The target is a type II toxin-antitoxin system HigB family toxin from Truepera.

Target sequence: MNVVAPRTLRAFWEKHPHAETPLRDWLKLMQGSSFTNFSKLREVFPSADYVAAQELSIFNIGGNKYRLVTFIRYTSQTVFIKRVMTHAEYTRWNAQRRP

Starting antibody Fv, with each chain numbered sequentially (H: marks heavy residues, L: light, and no prefix the target): VH: QVQLQQPGAELVKPGASVKLSCKASGYTFTYYAMNWVKQRPGQGLEWIGNITPEFGRINYNERFKSKATLTVDTSSSTAYMQLSSLTSDDSAVYYCARTSEDVEGIDYWGQGTLVTVSA VL: EIVMTQAAPSVPVTPGESVSISCRSSKSLLSGNGNNYLYWFLQRPGQSPQLLIYRASNRFSGVPDRFSGSGSGTAFTLRISRVEAEDVGVYYCLQDLELPYTFGAGTKLELK

Predicted complex (target, then binder):
Amino acid sequence: MNVVAPRTLRAFWEKHPHAETPLRDWLKLMQGSSFTNFSKLREVFPSADYVAAQELSIFNIGGNKYRLVTFIRYTSQTVFIKRVMTHAEYTRWNAQRRP
Amino acid sequence: QVQLQQPGAELVKPGASVKLSCKASGYTFTYYAMNWVKQRPGQGLEWIGNITPEFGRINYNERFKSKATLTVDTSSSTAYMQLSSLTSDDSAVYYCARTSEDVEGIDYWGQGTLVTVSA
Amino acid sequence: EIVMTQAAPSVPVTPGESVSISCRSSKSLLSGNGNNYLYWFLQRPGQSPQLLIYRASNRFSGVPDRFSGSGSGTAFTLRISRVEAEDVGVYYCLQDLELPYTFGAGTKLELK
């Protein structure tokens, strides 16, 4: 899949060095894959969450330490990086965005 | 300032191949997908395909899959499209255009390269 | 493959008037996130296309506010108020919701 804006990942692991390896592993796996839907994505990323209202796919990175929020357009095979956060930042962000 | 630099023209013989270049500046080349678009004189636009520079992920329009080959050189921030087995139907302007996160689609275009296949 | 239709091949306009250009898609371009993946480009004579409107209704950086986009699903409109001489060219709609990306045939704006 085409991953747009991996700069966001690099900016994050420059501040959070322990995130680099798991984010690079995620990036390589995503770029090497051709998922057709979220079900197929969850076969590879079983802990991934889907937010239907905004079509966000949320990944656990480095165990439960980091959250990667993406928009995945399966029909164009494109992944847009929206946010990368620590678990604490994600909990706050997630509470504020609830419908 | 985002710029996509393309040579203005290429004159080629039928049956030959040509490799078109698109040099990117003003942004990080490896972070954005590059698209290629064909425009025949007085005609509309056709999407040929795109490539993600990091790890070389490619999507082709099926109509161009046997005609076009997309590559990149990340060290020079340059995208390439090779067109093979040229015919007069390949005479067109060929644009490169990038996909960005900000618009979630195509934003900036090169000036285009006019390819002329002499009959 | 999504077919993009611009029914009018050309539209004549008097400078200072307003004009609307229509684009239709054979499939809904509305994503579940509420965005329509419809893009408008202007190709001035002798130039490459330039982005005007992204995701149906958002003006791209540097685009004058006389350009506006509207519509949802399968029907979209580009409106140009107070048309100027520099607005002459061919207007294309593009869908980038699904591969292959497809363009409308274009609508040429001509001054009377």

All structures and effects described here are a model's predictions, not measurements, and real binding may differ.

The first mutant combines H:Y32->N, H:E101->D and L:Y37->M. H:Y32 grazes R7, H:E101 rests against A5, and L:Y37 lies against F71 and R73. It scores below the starting design, which remains the working design. The model cannot place it reliably, and the loss cannot be assigned to any one mutation.

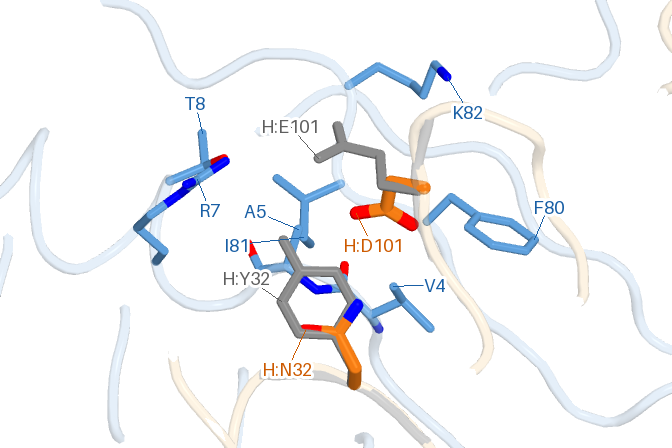
H:E101->D and H:Y32->N, overlaid on the earlier pose near A5, R7 and K82, with old side chains gray, new ones orange and target residues blue. These views use one predicted model apiece and draw its polar contacts as dashes; the discussion ignores those that don't recur across predictions.

H:E104->D shortens a CDR-H3 glutamate that contacts F71 and F80, makes a backbone hydrogen bond with R73 and forms a salt bridge with K82. Computed binding goes down, and the pose becomes uncertain. Aspartate keeps the charge but is one methylene shorter, so reach probably matters here.

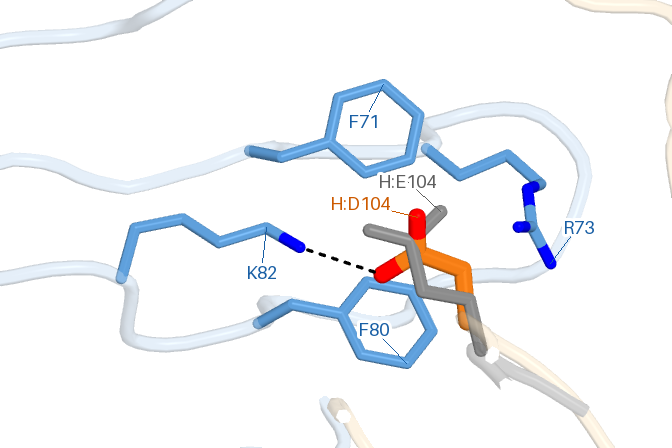
H:E104->D with F71, R73, F80 and K82.

In CDR-L3, L:L99->E replaces a leucine that touches S76 and hydrogen-bonds to T75, backbone to backbone. This mutant scores below the working design and has no dependable pose. A carboxylate may be costly to shield from water where leucine sits comfortably.

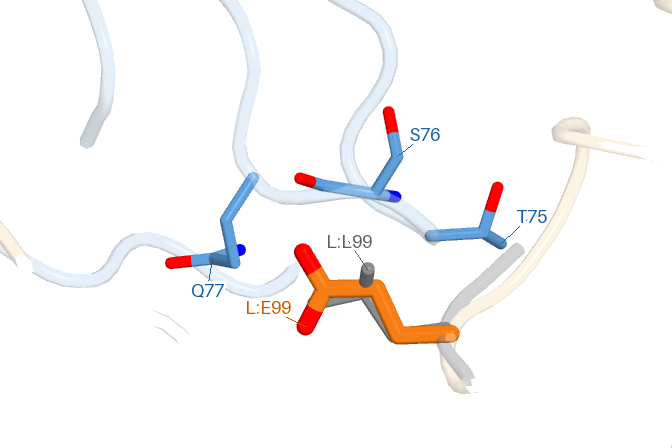
L:L99->E, overlaid on the earlier pose beside T75, S76 and Q77.

L:S31->H changes a CDR-L1 serine that hydrogen-bonds to E55. Computed binding goes up sharply, and the mutant becomes the working design. Histidine lies against both E55 and F71, and its polar ring plausibly suits a surface that is part acidic and part aromatic. L:N33 trades Q54 for F71 and L:G32 loses its backbone hydrogen bond to E55, while H:E101 gains a salt bridge with K82.

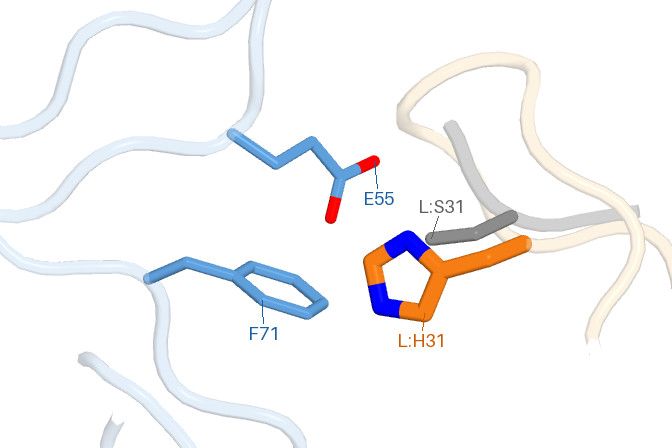
L:S31->H with E55 and F71.

Two positions along, L:N33->Y alters the asparagine that now contacts E55 and F71. The result scores far below the working design. No reliable pose emerges, but a second ring may be too bulky beside L:H31.

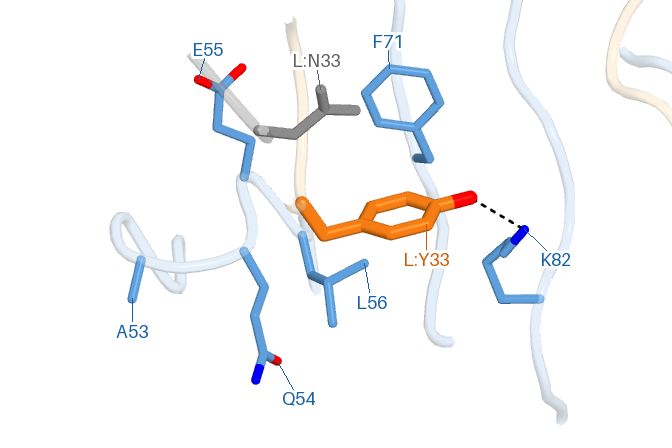
L:N33->Y with Q54, E55, F71 and nearby residues.

The next mutant carries H:M34->I, H:R57->Y and L:D96->G. H:M34 has no lasting target contact. H:R57, in CDR-H2, touches M1 and N2 and hydrogen-bonds to S34, while L:D96 holds R73 through a salt bridge and a backbone hydrogen bond. Computed binding goes up, and all three mutations are carried forward.

H:I34 also stays clear of the target. H:Y57 rests on M1 and S34, hydrogen-bonds to S34 and Q77, and makes a backbone hydrogen bond with N2. L:G96 gives up the salt bridge but keeps the backbone bond, and L:Y101 gains a hydrogen bond to R73. The tyrosine's broader contacts may help, although the credit belongs to the set.

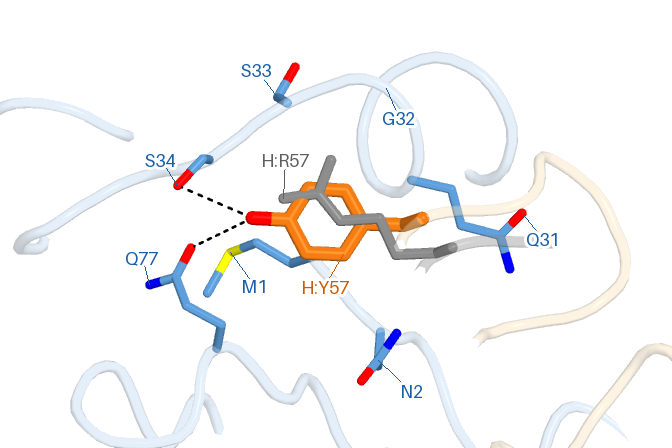
H:R57->Y with M1, N2, S34, Q77 and nearby residues.

H:Y57->Q replaces that tyrosine, which links M1, N2, S34 and Q77. The mutant scores below the working design. Glutamine only brushes M1, N2, Q31 and Q77, and neighboring H:N59 loses a hydrogen bond to N2. A polar tip alone seems a poor substitute for one held on a rigid ring.

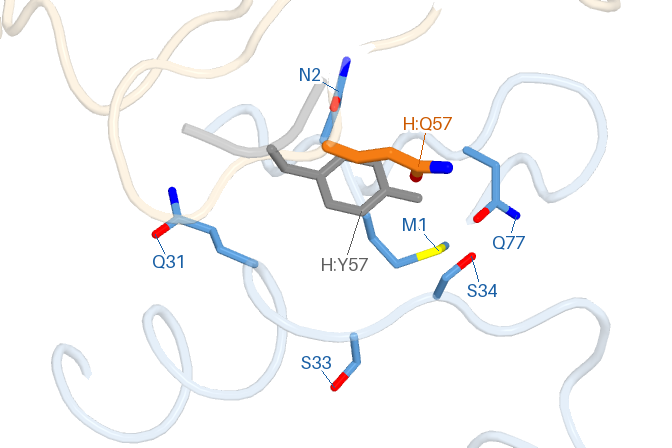
H:Y57->Q with M1, N2, Q31, S34 and Q77.

H:F55->W, H:S100->R and L:G32->R are made together. H:F55 leans on the target helix at K28 and Q31, H:S100 skims V4 and F80, and L:G32 lies just within reach of E55. Computed binding goes down steeply, leaving no trustworthy pose. Each mutation adds bulk, so crowding is plausible, though its source cannot be singled out.

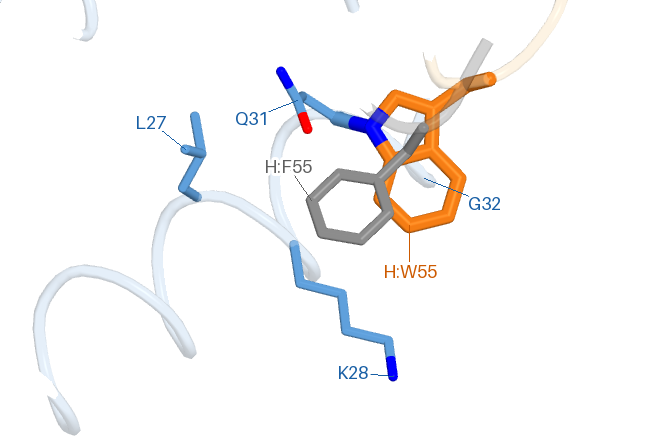
H:F55->W with L27, K28, Q31 and G32.

H:T52->F changes a CDR-H2 threonine that hydrogen-bonds to N2 and fits against N2 and Q31. This mutant scores far below the working design, and its placement is uncertain. Phenylalanine lacks the hydroxyl and probably needs more room than the target's N-terminal strand allows.

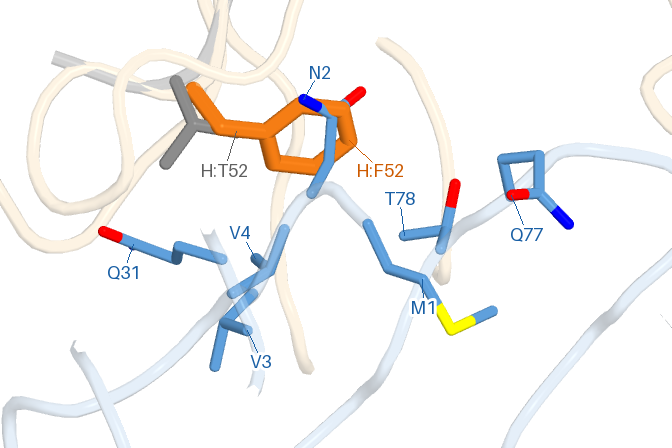
H:T52->F, overlaid on the earlier pose near M1, N2, V3 and Q31.

H:Y57->I returns to the tyrosine contacting M1, N2, S34 and Q77. Computed binding goes down by a wide margin. Isoleucine touches only Q31, and H:E101 loses its salt bridge with K82. Taken with the glutamine result, this suggests that the site favors a long side chain offering both a flat surface and hydrogen bonding.

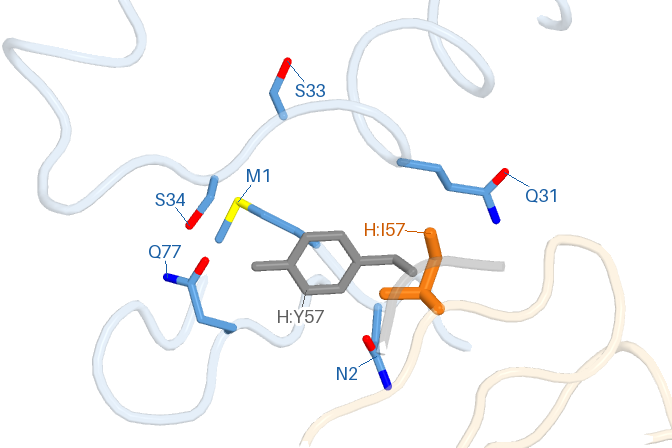
H:Y57->I with M1, N2, Q31, S34 and Q77.

In CDR-H1, H:Y31->D replaces a tyrosine whose only steady contact in the working design is a hydrogen bond to A5, backbone to backbone. The mutant scores far above the working design and takes its place. Aspartate keeps that bond, nestles against P6 and R7, hydrogen-bonds to the R7 backbone and forms a salt bridge with R10, although H:Y57 loses its packing against S34. A short acid probably suits the start of this helix, where arginines and exposed backbone NH groups both attract negative charge.

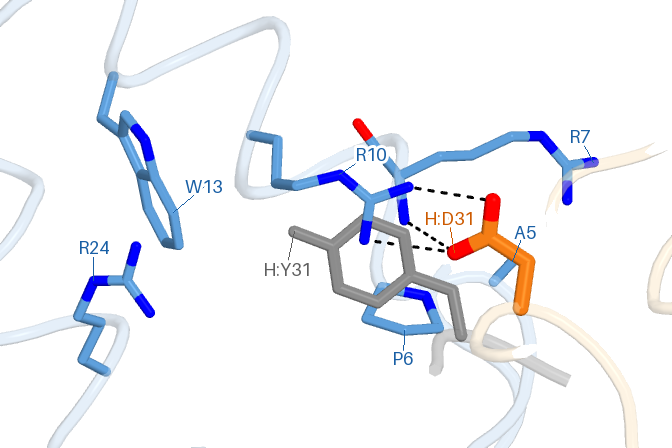
H:Y31->D with A5, P6, R7, R10 and nearby residues.

L:Y37->F removes the hydroxyl from the CDR-L1 ring lying against F71 and R73. Computed binding is essentially unchanged, and tyrosine stays. Phenylalanine keeps both partners, although L:N33 slips away from F71, so the hydroxyl appears to add little.

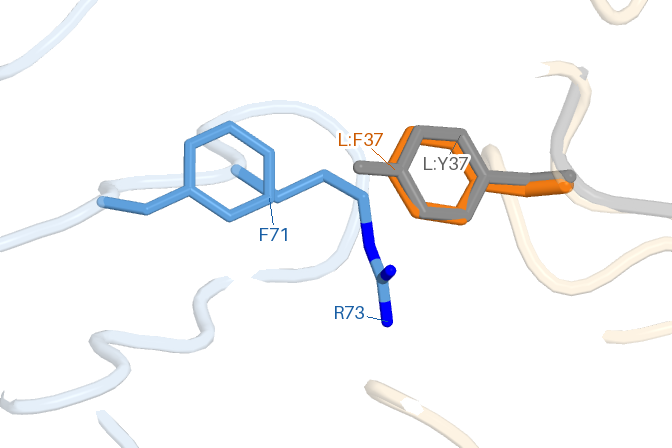
L:Y37->F with F71 and R73.

L:G96->V adds a side chain to the glycine that makes a backbone hydrogen bond with R73. The two designs score about level, so glycine is retained. The backbone bond survives, L:L99 gains contact with Q77, and L:Y101 loses its hydrogen bond to R73. Since aspartate, glycine and valine all support the backbone bond, this position seems fairly permissive.

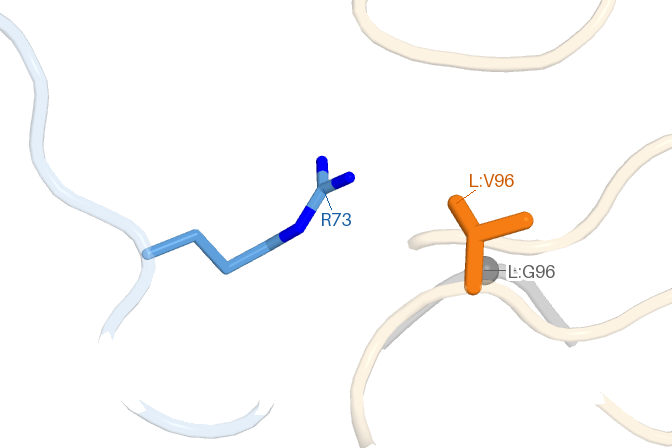
L:G96->V with R73.

Another mutant joins H:P53->E, H:F55->D and L:L97->R. H:P53 makes no persistent target contact, H:F55 rests on K28 and Q31, and L:L97 has a backbone hydrogen bond with T75. Computed binding holds roughly steady, and the set is not adopted.

H:D55 loses hold of the helix, but H:E53 reaches Q31 and L:R97 adds a hydrogen bond to T75. H:Y57 exchanges packing on M1 for S34 and bonds to Q31, backbone to backbone. These gains and losses may cancel, so the mutant does not show that H:F55 is dispensable on its own.

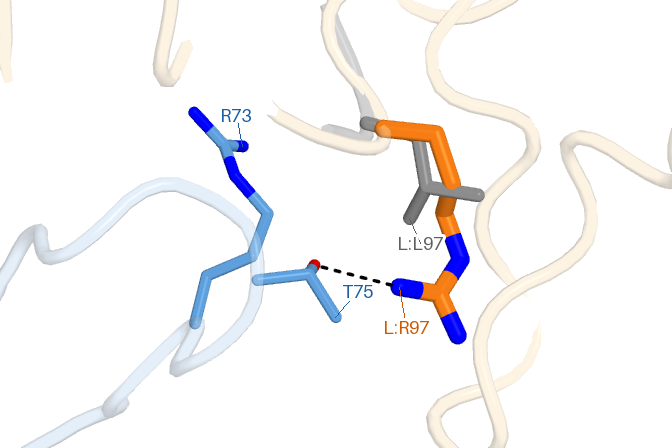
L:L97->R with R73 and T75.

H:D31->W replaces the aspartate that bonds to the A5 and R7 backbones, touches P6 and pairs with R10. It scores far below the working design. Tryptophan keeps the A5 bond and spreads across A5, P6, R7, R10 and W13, with some shifts in other loops, but the salt bridge and the R7 hydrogen bond disappear. As the comparison with tyrosine also suggests, charge and polar fit seem to count for more here than aromatic surface.

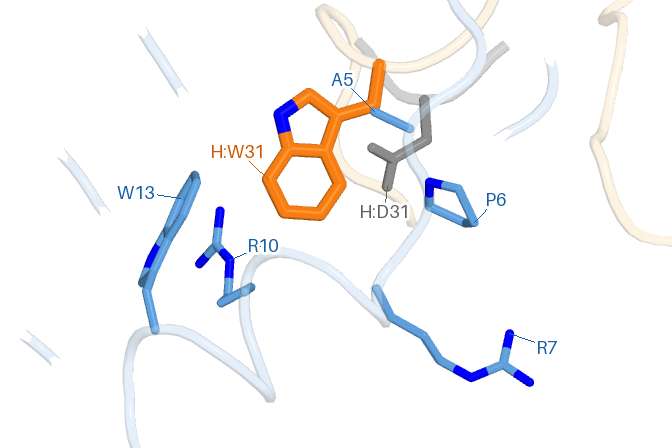
H:D31->W with A5, P6, R7, R10 and W13.

L:E98->V changes a CDR-L3 glutamate that rests against T75. Computed binding hardly moves, and glutamate is kept. Valine touches T75 as well, and L:L97 picks up contact with R73, so this position apparently needs no charge.

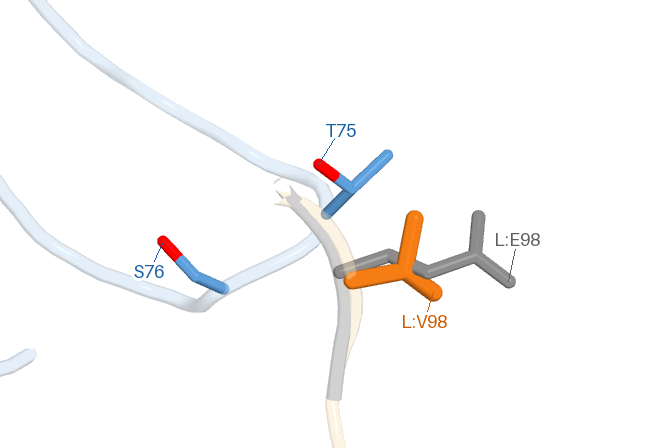
L:E98->V with T75 and S76.

The best design overall carries L:S31->H, H:M34->I, H:R57->Y, L:D96->G and H:Y31->D. It scores far above the starting design, and its interface is predicted with confidence.

Final sequence: VH: QVQLQQPGAELVKPGASVKLSCKASGYTFTDYAINWVKQRPGQGLEWIGNITPEFGYINYNERFKSKATLTVDTSSSTAYMQLSSLTSDDSAVYYCARTSEDVEGIDYWGQGTLVTVSA VL: EIVMTQAAPSVPVTPGESVSISCRSSKSLLHGNGNNYLYWFLQRPGQSPQLLIYRASNRFSGVPDRFSGSGSGTAFTLRISRVEAEDVGVYYCLQGLELPYTFGAGTKLELK

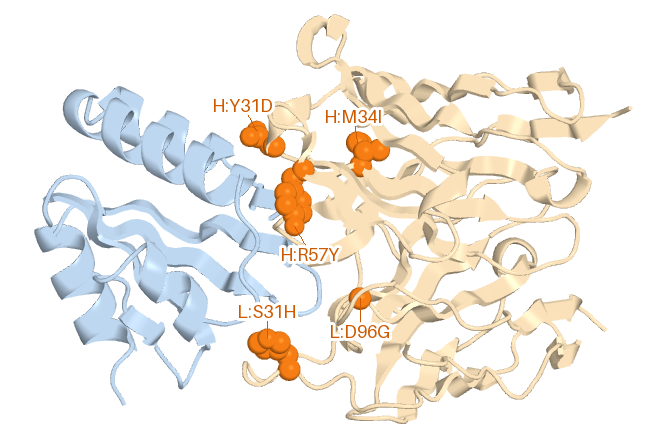
The whole final complex, with the target pale blue, the binder pale orange and side chains that differ from the start as orange spheres.

Against this target, the predictions favor a short acid at H:31, facing R7 and R10, and a histidine at L:31, lying across E55 and F71. These are the clearest gains from single mutations. Around the target's N-terminus they favor tyrosine at H:57 and a small polar residue at H:52, which joins H:N50 and H:N59 in hydrogen-bonding to N2. At F71, F80 and K82 they favor the full reach of glutamate at H:104, with H:E101 also pairing with K82.

Along R73 to S76, CDR-L3 relies largely on backbone hydrogen bonds. L:96 and L:98 tolerate valine, whereas L:99 prefers leucine to glutamate. Either tyrosine or phenylalanine serves at L:37. The changes to avoid, by these predictions, are large aromatics at H:31, H:52 and L:33, a shorter acid at H:104, an acid at L:99, and glutamine or isoleucine at H:57.